The starting design is a 126-residue nanobody that sits against strands and neighbouring loops of its target, ferrous iron transport protein A from a Chloroflexota bacterium.

Target sequence: MVSLPPELAAKVEHAPNAPVDLIVRVKDDPSAHVHELESLGWIVRRTFSLTPSVAIKGPASASLALANKNWVLAIEEDKPVHTM

Starting nanobody: QVQLVESGGGLVQAGGSLRLSCAASGNTGSRYVVGWYRQTPGSQRELVATILIRGGSYAGNTNYVDSVKGRFTISGDNAKNTVYLQMSSLKPEDTAVYYCNLDDLDLPPGSDYDYWGQGTQVTVSS

Folding the sequences together gives this model.
Amino acid sequence: MVSLPPELAAKVEHAPNAPVDLIVRVKDDPSAHVHELESLGWIVRRTFSLTPSVAIKGPASASLALANKNWVLAIEEDKPVHTM
Amino acid sequence: QVQLVESGGGLVQAGGSLRLSCAASGNTGSRYVVGWYRQTPGSQRELVATILIRGGSYAGNTNYVDSVKGRFTISGDNAKNTVYLQMSSLKPEDTAVYYCNLDDLDLPPGSDYDYWGQGTQVTVSS
Repeated sequence: MVSLPPELAAKVEHAPNAPVDLIVRVKDDPSAHVHELESLGWIVRRTFSLTPSVAIKGPASASLALANKNWVLAIEEDKPVHTM
Repeated sequence: QVQLVESGGGLVQAGGSLRLSCAASGNTGSRYVVGWYRQTPGSQRELVATILIRGGSYAGNTNYVDSVKGRFTISGDNAKNTVYLQMSSLKPEDTAVYYCNLDDLDLPPGSDYDYWGQGTQVTVSS
């Protein structure tokens, strides 16, 4: 289980339907988790091999279940610029 | 580059139905998500429903936020490059401007690569 970034956690609490783009860093092969992510309602954009991770899109509230997966190392928003 | 045109909004009594259309023109790519969003004044735009379009086919990878599950259905006609939102059992809290978005999944997320329509007003009276 991992902590959600504060801005994402605020969306989960106050704007659960807000769209989010996330980078999920994983312990192992990211492609092994694509079907599970899709079954949880995430749209998978792509996987990254160098730092094993998955880019996904979905509602902020779906992040809660994701944070509890034993294969998840970190969750970050996939936005290099400020949220306004 | 893609242009999106929403239509089908209007005024409807609670319990009624509307069908929104999002017609896309231009080069949409082969793997993209069309999403319906809605916004009331002073609030952030909320996700409503998404459909994944892959290889020229809308294959049924659809998702809905909890507040619309069972009432709204997103579907697509890939031959017409059009995505629909069928809204049933409408409630006053569904009143909003509804926006269509296209996100090409082979490109990075962000405003430079996202396409938005201008929106269509849905008003549900009690």

Numbering runs sequentially along each chain and follows no antibody scheme. The binder's V33, T50 and L105 gather around I43 on a target strand. In CDR3, D103 forms salt bridges with target R45 and K57, close to the like-charged target D21, while P109 rests against target D21, R45 and D78. The binder's R31 hydrogen-bonds to the backbone of target V44 and R45, and its framework meets target N17, P19, G41 and P59.

All structures and binding effects here are predicted by a model, and none is an experimental result. Each step makes swaps in the current lead, the best binder so far.

## Positions 33 and 103

What does V33->M/D103->Q do? It is predicted to weaken binding greatly, leaving no reliable pose. Glutamine lacks the charge that pairs D103 with target R45 and K57, and methionine may crowd target I43. Either swap could be responsible.

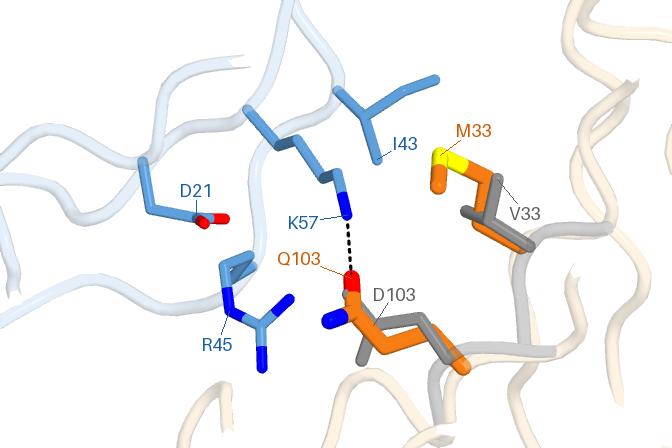
D103->Q and V33->M, with old side chains gray, new ones orange, and target D21, I43, R45 and K57 blue. Here and below, any dashes link polar atoms that lie close in one sampled model; the text follows the consensus of the predictions, so the two can differ.

## Positions 50 and 109

How does T50->I/P109->D fare? It comes out far behind in the prediction, with no settled placement. P109 lies against target D21 and D78, so an aspartate there plausibly meets repulsion. Isoleucine also adds bulk beside target I43.

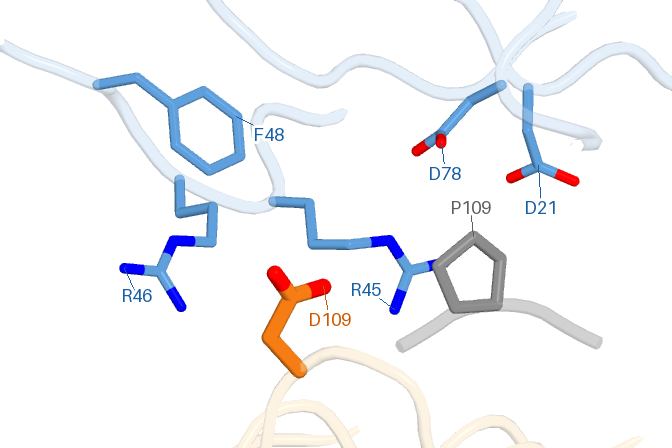
P109->D laid onto the earlier pose, near target D21, R45 and D78.

## Positions 50 and 103

Would T50->R/D103->L help? Predicted binding is much weaker, and the pose is uncertain. Leucine cannot form the salt bridges of D103, while arginine replaces a small neighbour of target I43 with a long cation, probably unwelcome near target K57.

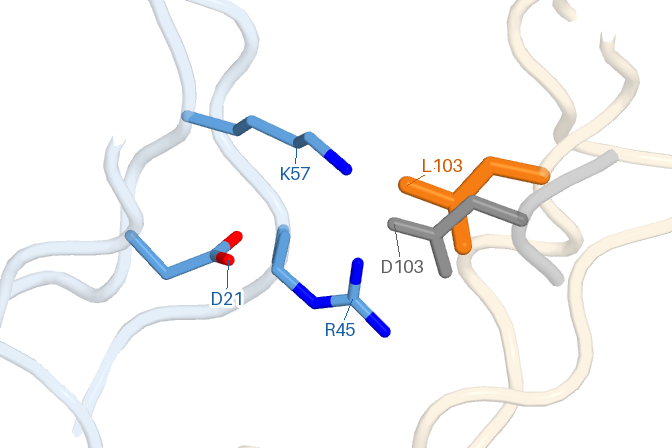
D103->L beside target D21, R45 and K57.

## Positions 33 and 105

What about V33->R/L105->G? The pair falls far behind in the prediction and cannot be placed reliably. Both original side chains touch target I43. Making one charged and deleting the other likely dismantles that hydrophobic cluster.

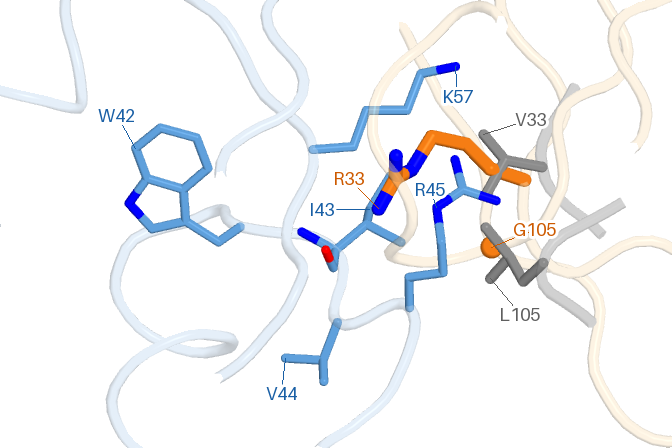
L105->G and V33->R overlaid on the earlier pose, around target I43, R45 and K57.

## Positions 105 and 109

Does L105->I/P109->S change anything? It is predicted to weaken binding, and no dependable pose emerges. Isoleucine stays hydrophobic but branches earlier, perhaps fitting target I43 and R45 less well. Serine gives up the proline ring that lies against target D21, R45 and D78.

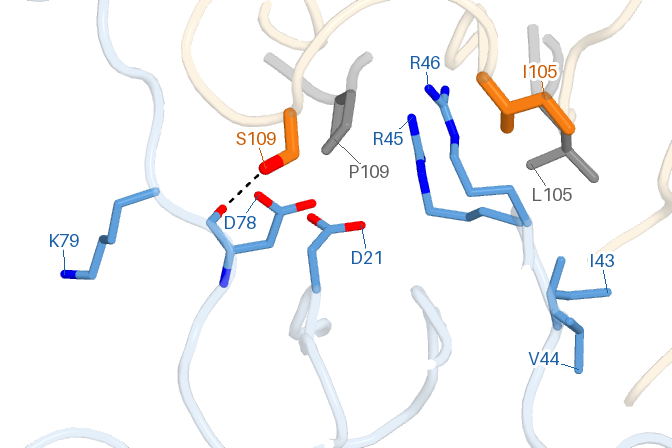
P109->S and L105->I among target residues including D21, I43, R45 and D78.

## Positions 32 and 58

Where does Y32->A/Y58->F land? It comes out ahead in the prediction and becomes the current lead. CDR1 loses an aromatic ring and CDR2 a hydroxyl, yet neither position steadily touches the target before or after. The binder's R31 also loses its hydrogen bond to target V44. The contacts do not explain the gain.

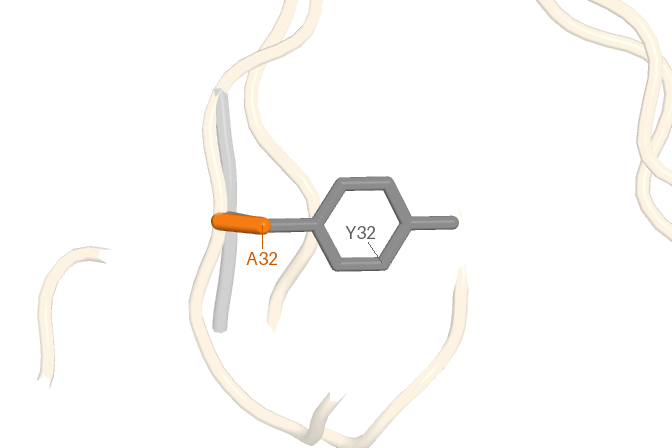
Y32->A, with no target residue near enough to draw.

## Positions 28 and 52

What follows from T28->I/L52->S? The pair is predicted to strengthen binding, and both swaps join the current lead. Position 28 in CDR1 becomes more hydrophobic, and 52 in CDR2 smaller and polar. Neither has a lasting target contact in either form, so the cause remains open.

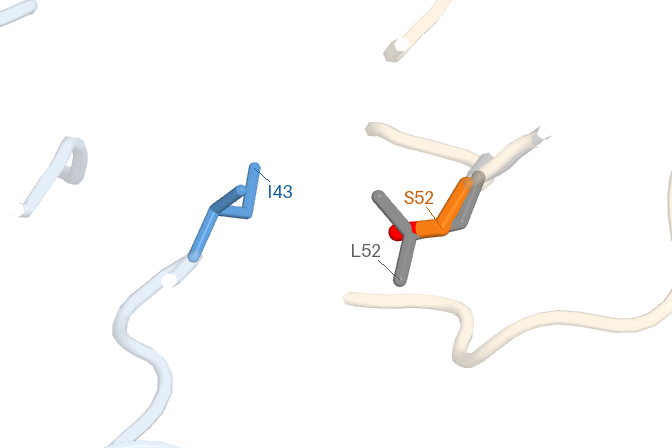
L52->S shown with target I43.

## Positions 105 and 110

How does the target receive L105->K/G110->R? Modelled binding weakens sharply, with no trustworthy pose. Lysine brings positive charge to where leucine meets target I43 and R45, and may repel the latter. Arginine adds bulk where G110 only grazes target P80.

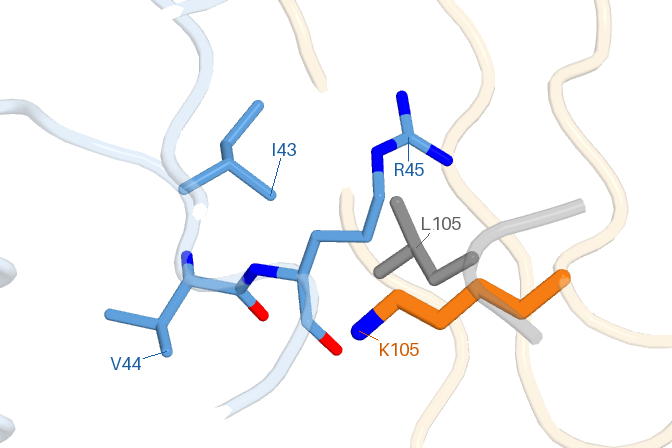
L105->K placed on the earlier pose, beside target I43, V44 and R45.

## Positions 31 and 107

Is R31->I/L107->W an improvement? It comes out far behind in the prediction, its placement unresolved. Isoleucine cannot reproduce the hydrogen bond from R31 to the backbone of target R45. L107 bonds to that same residue through its own backbone, which a bulky tryptophan might displace.

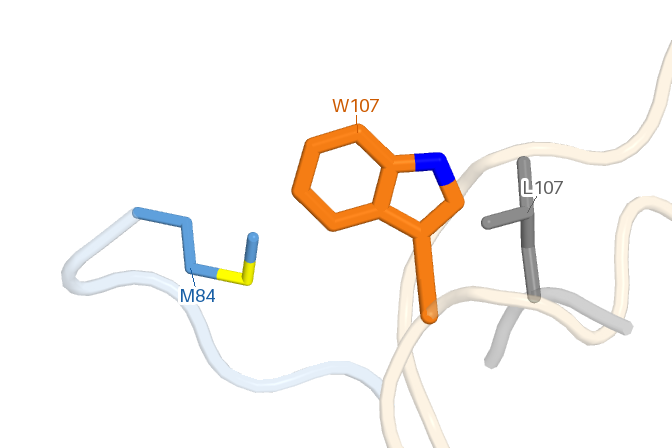
L107->W shown with target M84.

## Positions 32 and 33

What happens with A32->Y/V33->S? Binding is predicted to weaken. The restored tyrosine, like the alanine, makes no stable target contact. Serine only brushes target I43 and K57, whereas valine sits firmly against the isoleucine. Lost hydrophobic packing is a plausible cause, though reversing the earlier swap at 32 may also contribute.

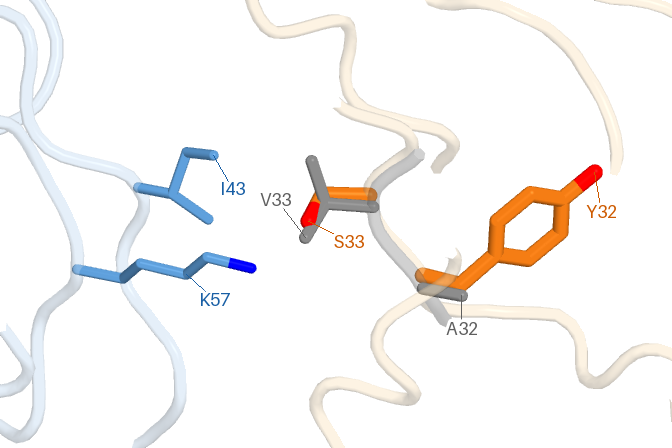
V33->S and A32->Y with target I43 and K57.

## Histidines at 31 and 107

What does R31->H/L107->H bring? It is predicted to strengthen binding, and the current lead takes both histidines. H31 only skims target V44 and R45, giving up the arginine's hydrogen bond, while H107 keeps the backbone bond to target R45. Elsewhere, binder Q44 settles against target A18, and binder D104 loses its backbone bond to target R45. These mixed changes single out neither swap.

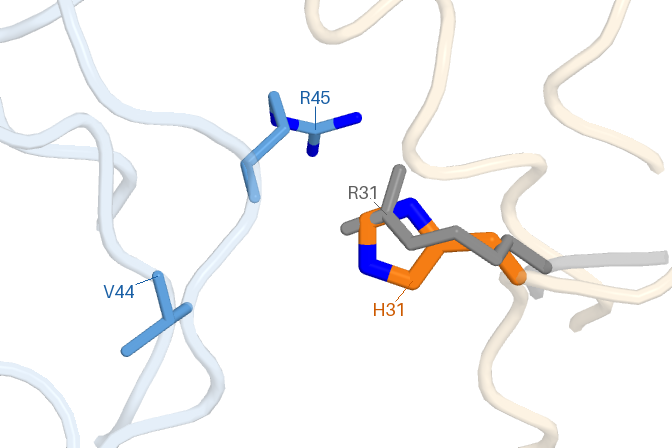
R31->H next to target V44 and R45.

## Positions 50 and 105

How does T50->I/L105->G compare? It trails far behind in the prediction. I50 touches target I43 and now K57, but G105 loses the leucine's packing on target I43 and R45, retaining only faint contact with target R45 and R46. Binder Y37 also loses a hydrogen bond to target K57. These losses appear to outweigh new contacts from binder L47, N61 and N63 to target P19, E38 and G41, respectively.

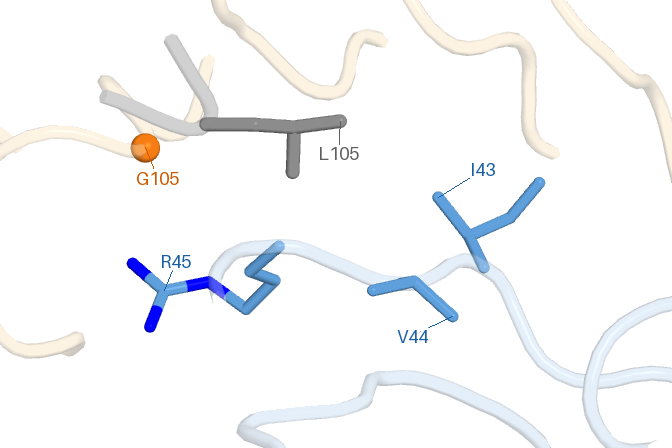
L105->G beside target I43, V44 and R45.

## Positions 31 and 33

Does H31->K/V33->E suit this surface? Predicted binding drops steeply, and the complex has no clear arrangement. Glutamate puts a charge where valine covers target I43, probably a costly burial. Lysine replaces a lightly touching histidine with a cation near target R45.

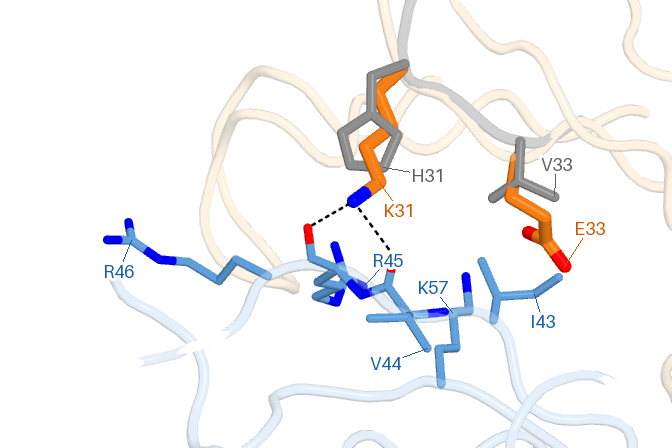
V33->E and H31->K with target residues including I43, R45 and K57.

## Positions 104 and 109

What is the effect of D104->V/P109->A? It is predicted to weaken binding greatly, without a reliable pose. D104 hardly touches target R45, but its charge may still complement that arginine. Alanine offers less surface than proline to target D21, R45 and D78, and may loosen CDR3.

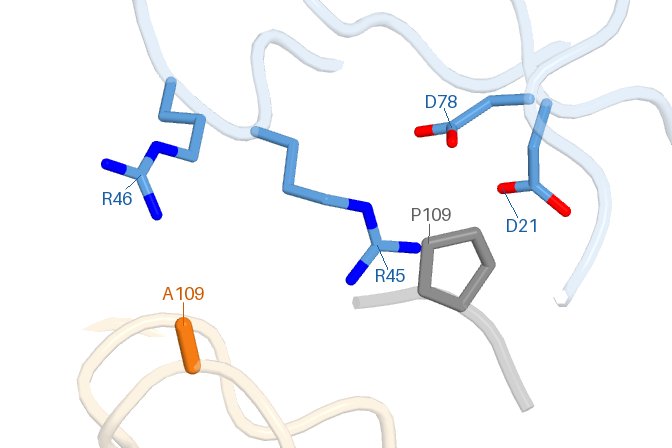
P109->A superimposed on the earlier pose, near target D21, R45, R46 and D78.

## Positions 101 and 103

And N101->I/D103->N? This pair ends far behind in the prediction, with its pose in doubt. Asparagine nearly matches aspartate in shape but cannot form salt bridges with target R45 and K57, which suggests that charge matters. However, isoleucine also replaces a polar residue at the edge of target K57, so the causes cannot be separated.

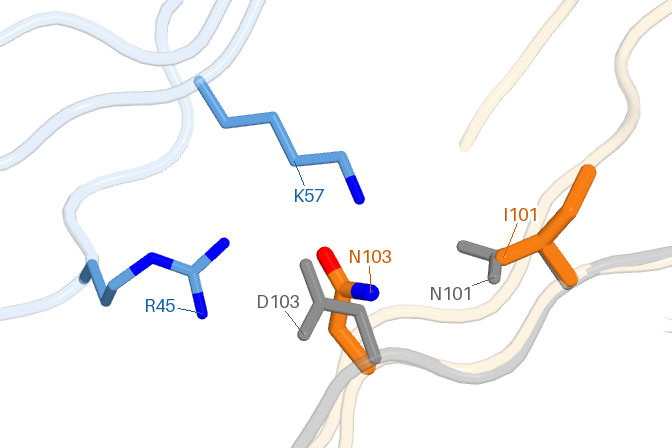
D103->N and N101->I laid onto the earlier pose, with target R45 and K57.

## Positions 105 and 108

Which way does L105->W/P108->A move the design? It is predicted to weaken binding by a wide margin, and no firm pose results. Tryptophan may be too large for the leucine's place against target I43 and R45. P108 has only a glancing contact with target R45, but its ring could help shape the loop.

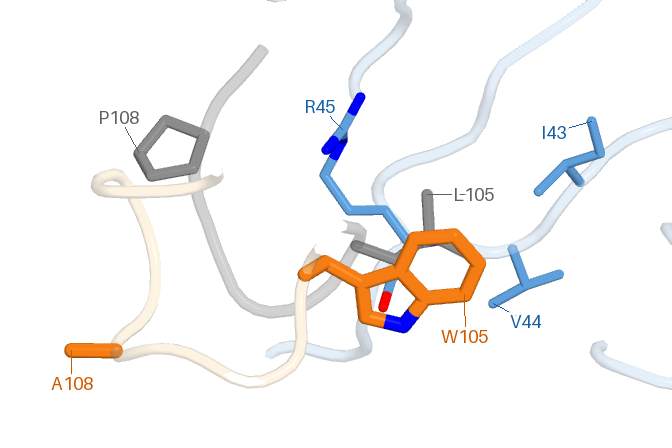
L105->W and P108->A set on the earlier pose, beside target I43, V44 and R45.

## Positions 28 and 107

What comes of I28->P/H107->L? It lands far behind in the prediction. Position 28 still has no steady target contact, and 107 keeps its backbone bond to target R45. Binder D104 regains its own bond to that arginine, while binder Q44 leaves target A18. Proline might distort CDR1, or the histidine might matter, but the contacts hardly explain so large a loss.

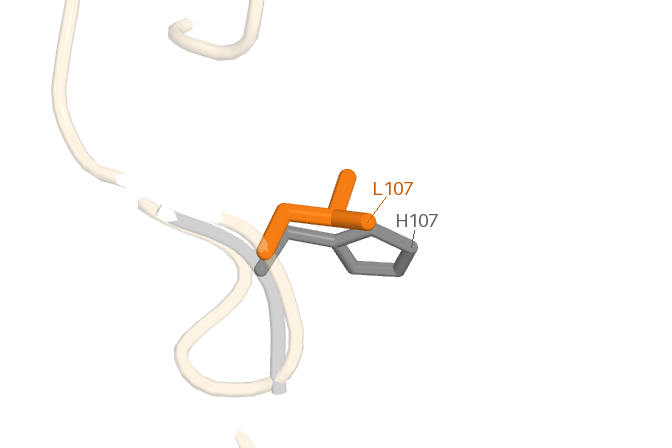
H107->L, with no target residue within drawing range.

## Another pair at 105 and 109

How does L105->E/P109->N perform? Computed binding is far weaker, with no convincing placement. Glutamate could in principle pair with target R45, but it is a poor substitute for leucine against target I43. Asparagine removes the rigid ring resting on target D21, R45 and D78.

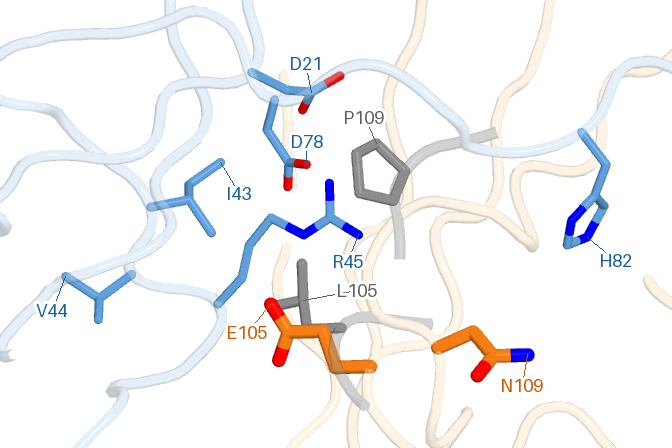
L105->E and P109->N among target residues including D21, I43, R45 and D78.

## Positions 52 and 104

Would S52->R/D104->V help? It comes out far behind in the prediction, and its pose is undetermined. S52 lightly touches target I43 in the current lead, so arginine may crowd that spot. Valine removes an acid near target R45, and both swaps make the binder more positive, possibly a poor match for this patch.

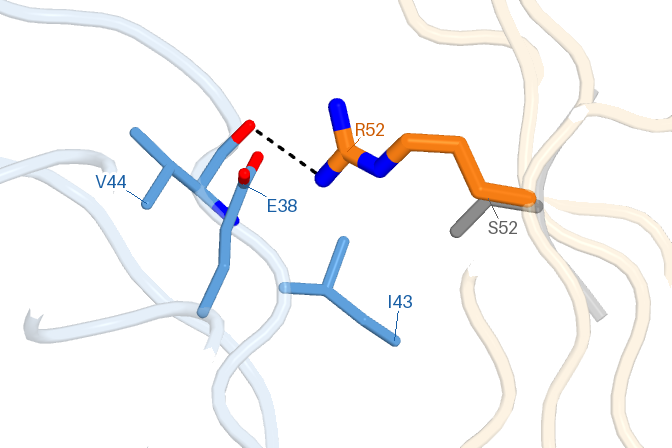
S52->R with target E38, I43 and V44.

## What the predictions favor

The best design overall carries T28->I/R31->H/Y32->A/L52->S/Y58->F/L107->H. It comes out far ahead of the start in the prediction, with a confidently modelled interface.

Final nanobody: QVQLVESGGGLVQAGGSLRLSCAASGNIGSHAVVGWYRQTPGSQRELVATISIRGGSFAGNTNYVDSVKGRFTISGDNAKNTVYLQMSSLKPEDTAVYYCNLDDLDHPPGSDYDYWGQGTQVTVSS

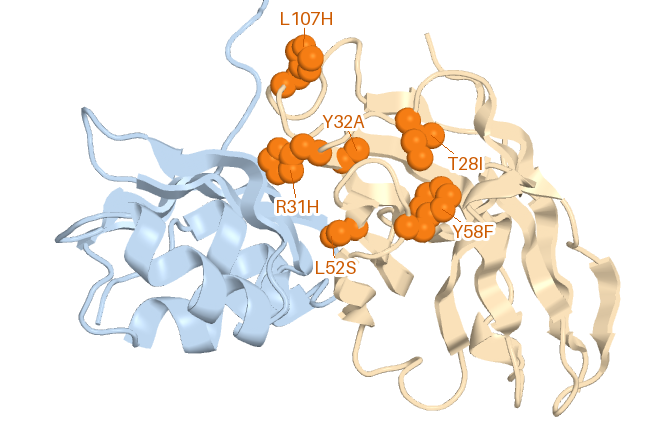
The whole final complex, with the target pale blue, the binder pale orange, and side chains that differ from the start as orange spheres.

The predictions favor compact, uncharged side chains around target I43, supplied by binder V33, T50 and L105. They also favor an aspartate at binder 103 to bridge target R45 and K57, and a proline at 109 against target D21, R45 and D78. The backbone of binder H107 adds a hydrogen bond to target R45.

The framework carries the rest of the modelled interface, though no step tests these positions. Binder E46, L47, V65 and S67 surround target N17, with L47 also lying against target G58 and P59. Binder Y37 meets target P19 and K57, Q44 meets target A18, and N63 meets target G41.

The predicted gains come from the periphery, with histidines at binder 31 and 107 and swaps in CDR1 and CDR2 that make little or no target contact. Because every swap comes with a partner, each individual preference is an inference. Taken together, the predictions argue against removing the acids at binder 103 and 104, replacing P109, or putting charged, oversized or very small residues around target I43.